Mutations in a minibinder against an archaeal PUA-like domain

The starting design is a 91-residue, two-helix minibinder that lays its first helix across the target, the rRNA small subunit methyltransferase F RNA-binding PUA-like domain-containing protein of a Candidatus Woesearchaeota archaeon. Its second helix touches the target's C-terminal tail.

Target sequence: MSGLRNLKVLKSKEVKEIKQLIEKQFGAVVEGNLVFFLNTKENKIFISNQDIGLINFNDFNVNSIGLYLGELYNNEFRPSVEGAQLIAKTATKNILEVSREEALQYLQGKDIEKQTELQGFIILKCGSDIIGSTRKKEGKLLNFFPKQRRLPESVA

Starting design: NEKIRELEDKLIKILVKKYPVDGEYFLKSGSIMIKILKIKKNSKLSKKEKEKAIRELKKLKEKYEREYEKAMRELDEEFEEVLREYDRLKQ

The two are predicted to dock like this:
């Protein structure tokens, strides 16, 4: 992340547009008294609460200037791993169950060879665990898992 | 083997547990940064009043950072313990 001077505090119309993308893609509602930021260089969306006591995200988490929610990509929204957890709480579509083996491959930074009829960005889950997000390309589910969090290759 | 599958499930769950720990800290830290910026822009406060308020907010941010680092260390220790058992059984 490049720093605060590349961050723009989003206005109500811009926030509504992002919430509409999330609703269209995942059937999800992002609620709370939130401030949205856009990193204009990277097209990354961050959120912060205006008051720590106003948002009950007891199952949810954030980064250094707020929660990294996801990235704007060609009129679509790609959730971060933290964003996927938030969105999954109310999501009604584009959630895909994967096996333990598939989850391990994703957490190792590998693409998953798996067929699906789902289109666009997809949130992956393994049982009760929200793993992250992906997109289908050429018969594979692409890996967006952060490099610094990956499992060792010796697992799976 | 069922034990190996249990350990794999634990490794996945520990990694996933880090997501809420990151989010809670960064959401709180972001809120503090917003408050600090608002104080710096407040023309009705004296320099001394600004410095005092910002110092208290920085102390709170440091408290949250220590809590975050502790929680992450505990998850890292748990992960390494499970990984050691996993590697032992996979030999």
């Amino acid at each position: 992340m490049s720093g605060l001077r590349n961050l723009k505090v989003l206005k109500s119309k811009e926030v509504k547009e992002i919430k509409q993308l999330i609703e269209k893609q995942f059937g999800a509602v992002v609620e709370g008294n939130l401030v949205f930021f856009l990193n204009t260089k990277e097209n990354k969306i961050f959120i912060s609460n205006q008051d720590i006591g106003l948002i009950n995200f007891n199952d949810f988490n954030v980064n250094s200037i707020g929660l990294y929610l996801g990235e704007l990509y060609n009129n679509e929204f790609r959730p971060s791993v933290e964003g996927a957890q938030l969105i999954a709480k109310t999501a009604t579509k584009n959630i895909l169950e994967v096996s333990r083996e598939e989850a391990l491959q994703y957490l190792q930074g590998k693409d998953i060879e798996k067929q699906t009829e789902l289109q666009g960005f997809i949130i992956l889950k393994c049982g009760s665990d929200i793993i992250g997000s992906t997109r289908k390309k050429e018969g594979k589910l692409l890996n967006f898992f952060p490099k610094q969090r990956r499992l060792p290759e010796s697992v799976a | 083997n069922e034990k190996i599958r249990e350990l794999e499930d634990k490794l996945i769950k520990i990694l996933v547990k880090k997501y809420p720990v990151d989010g809670e800290y960064f959401l709180k830290s972001g809120s503090i940064m917003i408050k600090i910026l608002k104080i710096k822009k407040n023309s009705k406060l004296s320099k001394k009043e600004k410095e005092k308020a910002i110092r208290e907010l920085k102390k709170l941010k440091e408290k949250y950072e220590r809590e975050y680092e502790k929680a992450m260390r505990e998850l890292d220790e748990e992960f390494e313990e499970v990984l050691r058992e996993y590697d032992r059984l996979k030999q």

All structures and binding changes here are computed, not measured in the laboratory. Each variant is compared with the working design, the best binder predicted so far.

The first variant combines Y19Q, L27I and G30Q. Binder Tyr19 packs against target Val81, Gln85, Ile131 and Phe145 and hydrogen-bonds to the Ile131 backbone; binder Leu27 rests on target Ile47 and Ser48, and binder Gly30 grazes target Gly66. The variant looks like a far worse binder in the prediction, with no reliable placement. Losing the ring or crowding position 30 could be responsible.

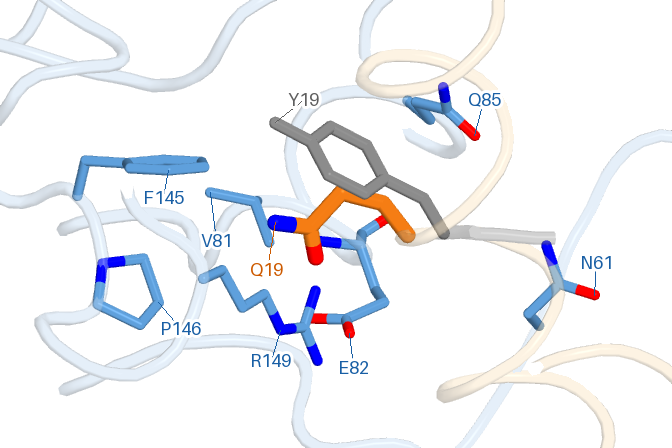
Y19Q, laid onto the starting pose near target Val81, Gln85 and Phe145, with the old side chain gray, the new one orange and target residues blue. In every panel, a dashed line is a polar contact in that particular model; some don't hold up in repeat predictions, and the text doesn't count them.

R5K changes an arginine lying against the like-charged target Arg100. The binder's predicted hold is about unchanged. Lysine keeps both the contact and the charge, so any repulsion presumably remains.

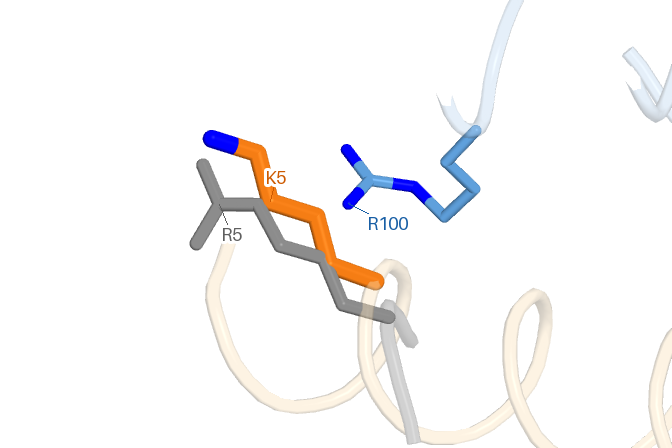
R5K beside target Arg100.

I12N, D22S and F79W alter an isoleucine on target Leu104 and Leu107, an aspartate salt-bridged to target Arg149, and a phenylalanine on target Leu151. This binder is expected to stick far worse and finds no dependable pose. A polar amide among leucines is a plausible cost, though the other mutations may contribute.

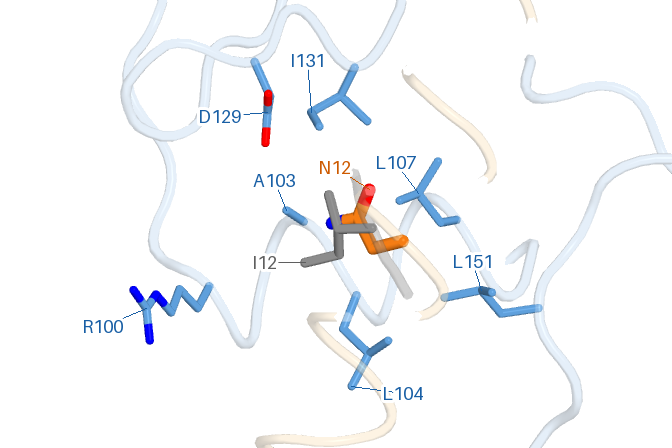
I12N near target Leu104 and Leu107.

E8Q, Y19H and F26N replace a glutamate on target Arg100 and Leu104, the tyrosine on target Ile131, and a phenylalanine skimming target Gly66. The binder is predicted to bind about as before. Its Gln8 hydrogen-bonds to the target Val155 backbone, its Asn26 packs on Gly66, and its His19 meets target Val81, Glu82 and Pro146. Binder Leu15 and Val16 take over target Phe145 and Ile131, perhaps compensating for the tyrosine.

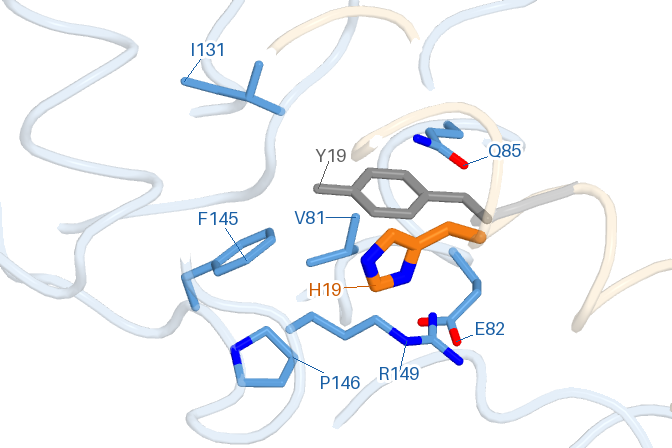
Y19H near target Val81, Glu82 and Pro146.

P20H, F79W and L83Y change a proline brushing target Gln85, the phenylalanine on target Leu151, and a leucine just reaching target Pro152 and Val155. The modelled variant looks like a much poorer binder. Its Trp79 and Tyr83 pack on Leu151 and Pro152, but its Tyr86 leaves Val155 and its Tyr19 loses the backbone hydrogen bond. The added bulk may displace the binder.

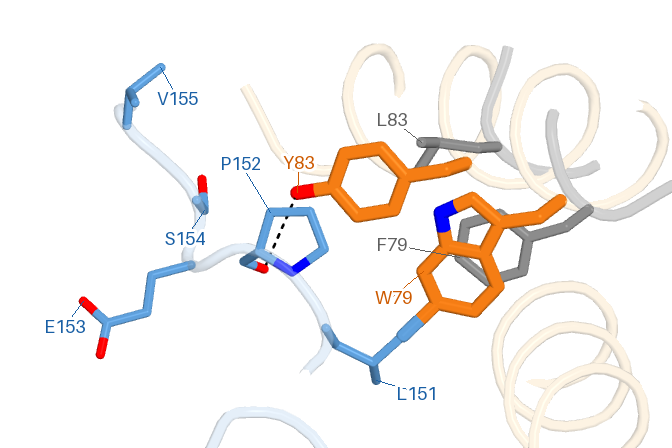
F79W and L83Y beside target Leu151, Pro152 and Val155.

F26L shrinks the side chain skimming target Gly66. The computed hold stays about level. Leucine makes only glancing contact with target Gly66 and Leu67, suggesting that the ring contributes little.

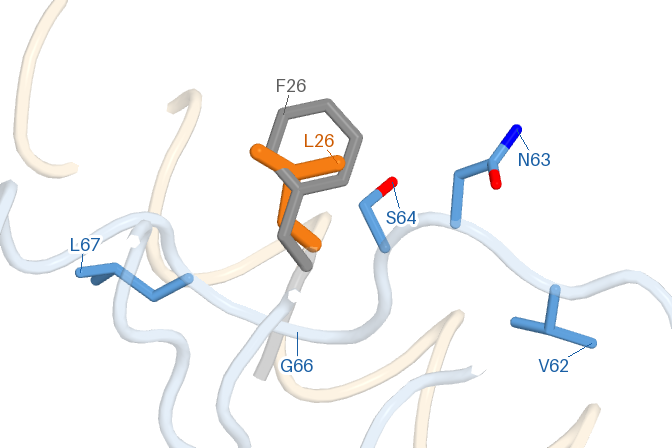
F26L near target Gly66 and Leu67.

D9G, Y19E and F26V remove a salt bridge to target Arg100, the tyrosine on target Ile131, and the ring near target Gly66. This binder is predicted to stick about as well as the working design. Its Gly9 hardly reaches Arg100, its Val26 packs on target Ser64 and Gly66, and its Glu19 pairs with target Arg149 despite the nearby Glu82. Binder Leu15 and Val16 again cover target Phe145 and Ile131, which may offset the losses.

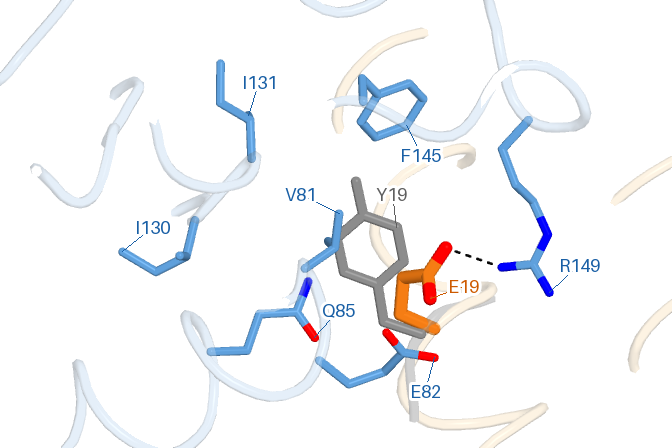
Y19E near target Glu82 and Arg149.

F26Y adds a hydroxyl to the ring near target Gly66. Predicted binding is much as before. The tyrosine packs on target Leu67, apparently to little benefit.

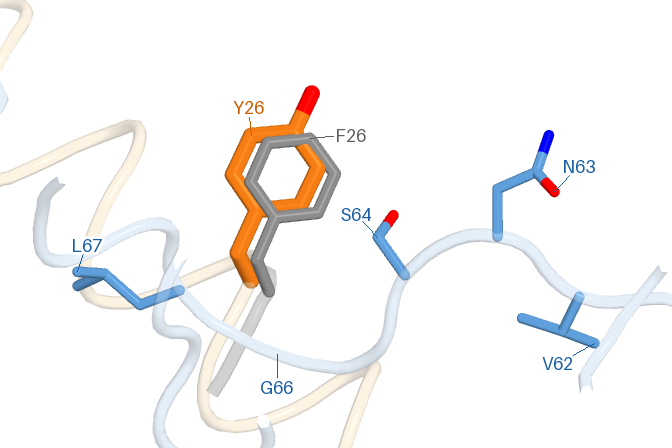
F26Y near target Gly66 and Leu67.

S31Y replaces a serine whose backbone hydrogen-bonds to target Ser48. In the prediction, the variant looks neither better nor worse. The bond disappears, while the ring meets target Gln50 and binder Ile34 reaches target Ile52 and Ile65, possibly an even trade.

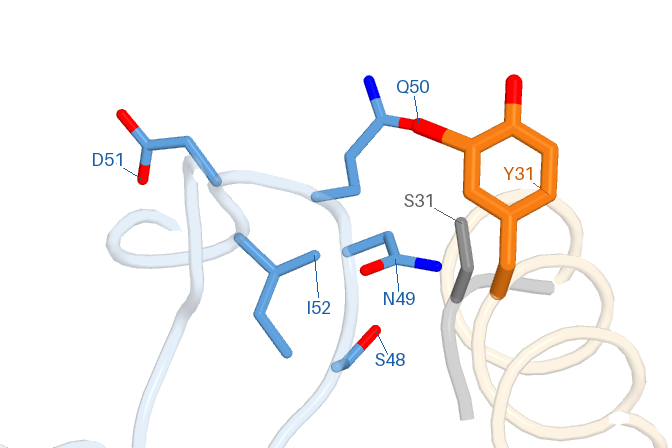
S31Y near target Ser48 and Gln50.

F26N, now alone, puts a small amide in place of the ring near target Gly66. The predicted hold is stronger, and this variant becomes the working design. Binder Asn26 packs on target Gly66 and Leu67, and a compact polar group may suit this loop edge. Binder Leu15 and Ile34 also gain contacts, but the same ones appeared with F26L without benefit. Earlier, E8Q and Y19H may have masked the gain.

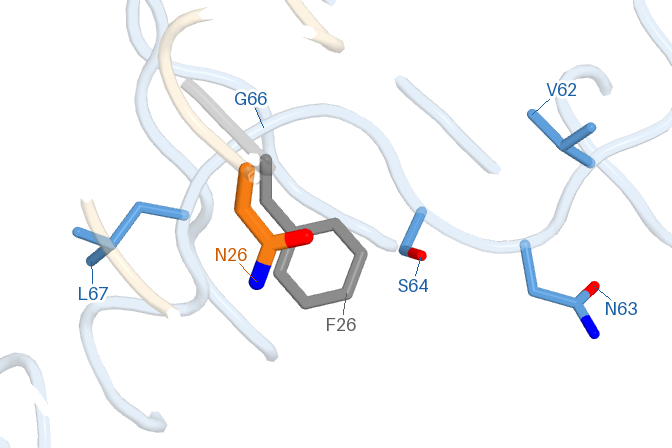
F26N near target Gly66 and Leu67.

K13R, D22N and L27M change a lysine salt-bridged to target Asp129, the aspartate between target Arg149 and Glu82, and the leucine on target Ile47, Ser48 and Leu67. This binder is expected to stick better, and all three mutations are carried forward. Its Arg13 keeps the salt bridge, packs on Asp129 and hydrogen-bonds to target Ser128. Its Asn22 gives up the Arg149 pairing but replaces a likely repulsion from Glu82 with a hydrogen bond, and its Met27 extends to target Asn49. Any of these could account for the gain.

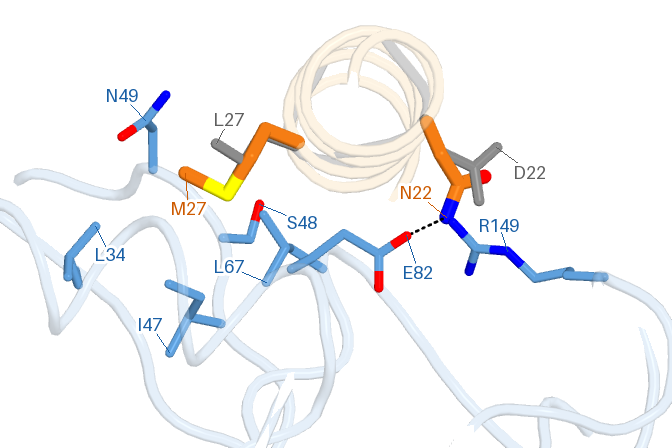
L27M near target Ile47, Asn49 and Leu67, and D22N near target Glu82 and Arg149.

M27I puts a branched side chain on the target patch formed by Ile47, Ser48, Asn49 and Leu67. The binder is modelled to bind about as readily. Isoleucine covers the same residues and adds a backbone hydrogen bond to Ser48, so L27I seems an unlikely cause of the first variant's result.

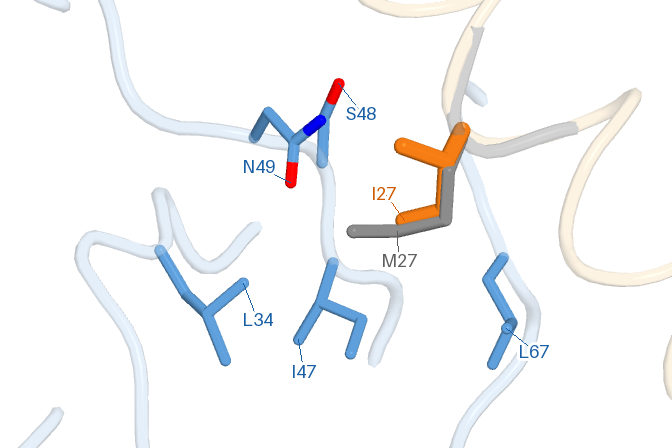
M27I against target Ile47, Ser48 and Leu67.

R5Y, Y19S and M27Q replace the arginine by target Arg100, the tyrosine on target Ile131 and Phe145, and the methionine on target Ile47. The variant looks like a far worse binder in the computation. Its Tyr5 stays on Arg100, its Ser19 hydrogen-bonds to target Arg149, and its Gln27 bonds to the target Asn49 backbone. These bonds probably cannot repay the nonpolar packing lost at both 19 and 27.

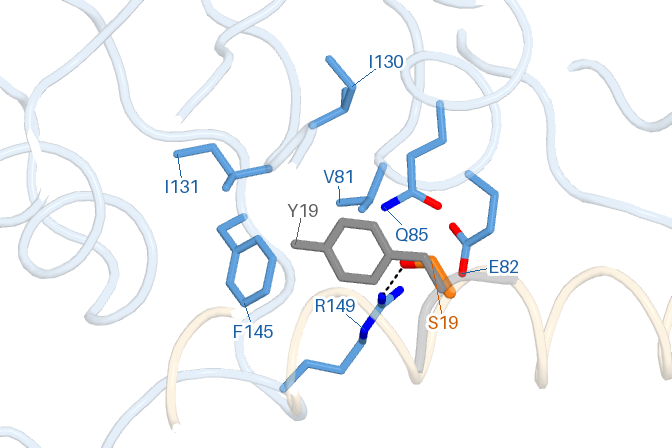
Y19S near target Glu82, Ile131 and Arg149.

Y19F, I34N and K41A alter that same tyrosine, an isoleucine on target Phe37 and Ile55, and a lysine grazing target Phe60. The predicted hold is essentially unchanged. Binder Phe19 keeps the packing without the hydrogen bond, suggesting that the hydroxyl is dispensable. Binder Asn34 bonds to target Ser48 instead of packing, and binder Ala41 makes no lasting contact.

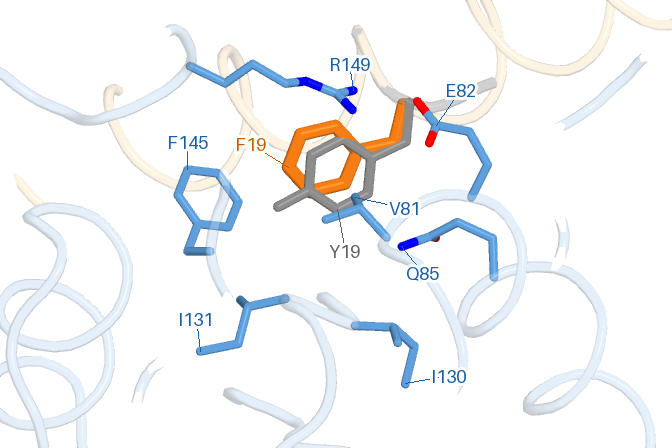
Y19F among target Val81, Ile131 and Phe145.

D87E lengthens a side chain that just reaches target Ser154. This binder is expected to stick about equally well. The glutamate touches and hydrogen-bonds to Ser154, but such a peripheral bond probably gains little over one to water.

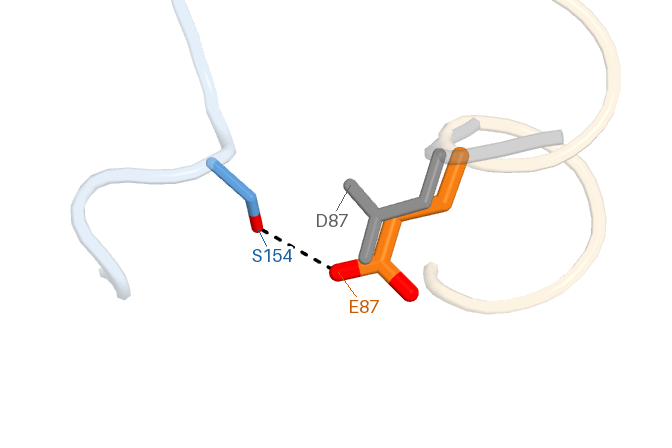
D87E beside target Ser154.

E8N, M27A and K41F change the glutamate on target Arg100 and Leu104, the methionine on target Ile47 and Leu67, and the lysine near target Phe60. The binder is predicted to bind much less readily. Its Asn8 keeps the old contacts and its Phe41 packs on Phe60, but its Ala27 loses Ile47 and only brushes Leu67. The vacated patch is a likely cause, though not an isolated one.

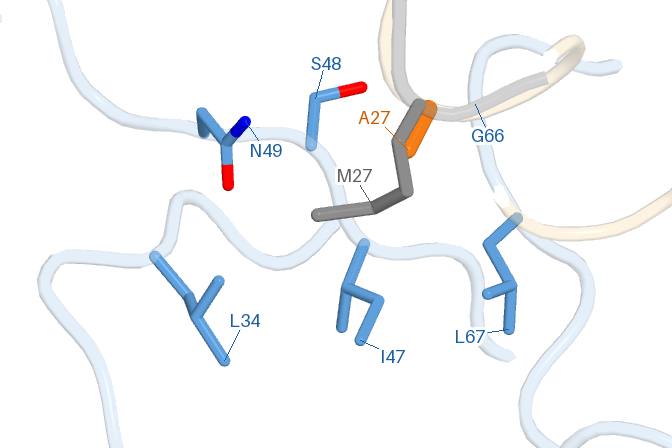
M27A near target Ile47, Ser48 and Leu67.

L11V, G30A and D87E alter a leucine on target Val155, the glycine near target Ile65 and Gly66, and the aspartate by target Ser154. The modelled variant looks neither better nor worse. Its Val11 contacts target Leu151 and Val155, its Ala30 packs on Ile65, and its Glu87 bonds to Ser154. Binder Ser31 loses its bond to target Ser48, perhaps cancelling these small additions.

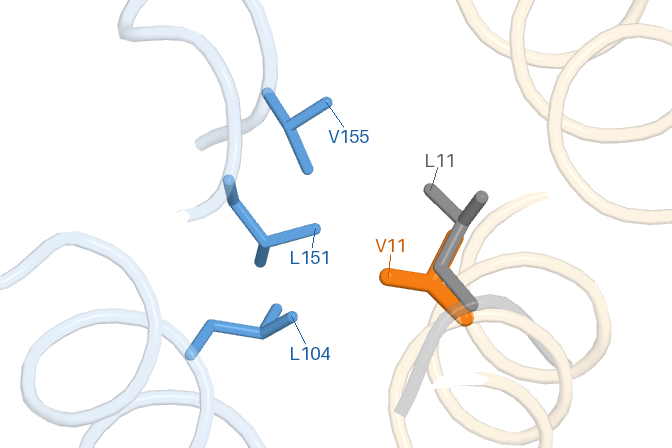
L11V near target Leu151 and Val155.

The best design overall carries F26N, K13R, D22N and L27M. It is predicted to bind better than the starting design, with a confidently modelled interface.

Final design: NEKIRELEDKLIRILVKKYPVNGEYNMKSGSIMIKILKIKKNSKLSKKEKEKAIRELKKLKEKYEREYEKAMRELDEEFEEVLREYDRLKQ

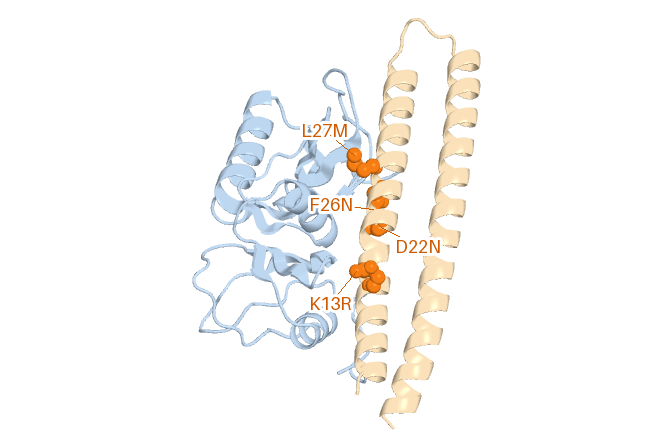
The final complex, with the target pale blue, the binder pale orange and the side chains that differ from the start as orange spheres.

The predictions favor a long helix with nonpolar side chains at binder positions 12 and 15, against target Leu104, Leu107 and Leu151, and a sizeable one such as methionine or isoleucine at 27, against target Ile47 and Leu67. Tyrosine or phenylalanine at 19 covers target Val81, Ile131 and Phe145, although histidine and glutamate are tolerated in variants where neighboring residues fill in. Asparagine at 26, by target Gly66, is the only gain traced to a single mutation. Arginine at 13, facing target Asp129, and asparagine at 22, facing target Glu82, are favored as a set with Met27.

The predictions disfavor combinations that put asparagine at 12, glutamine or serine at 19, alanine or glutamine at 27, or tryptophan at 79, though none of these was tested alone. Extra contacts at the margins, as at 31 and 87, bring no clear predicted benefit.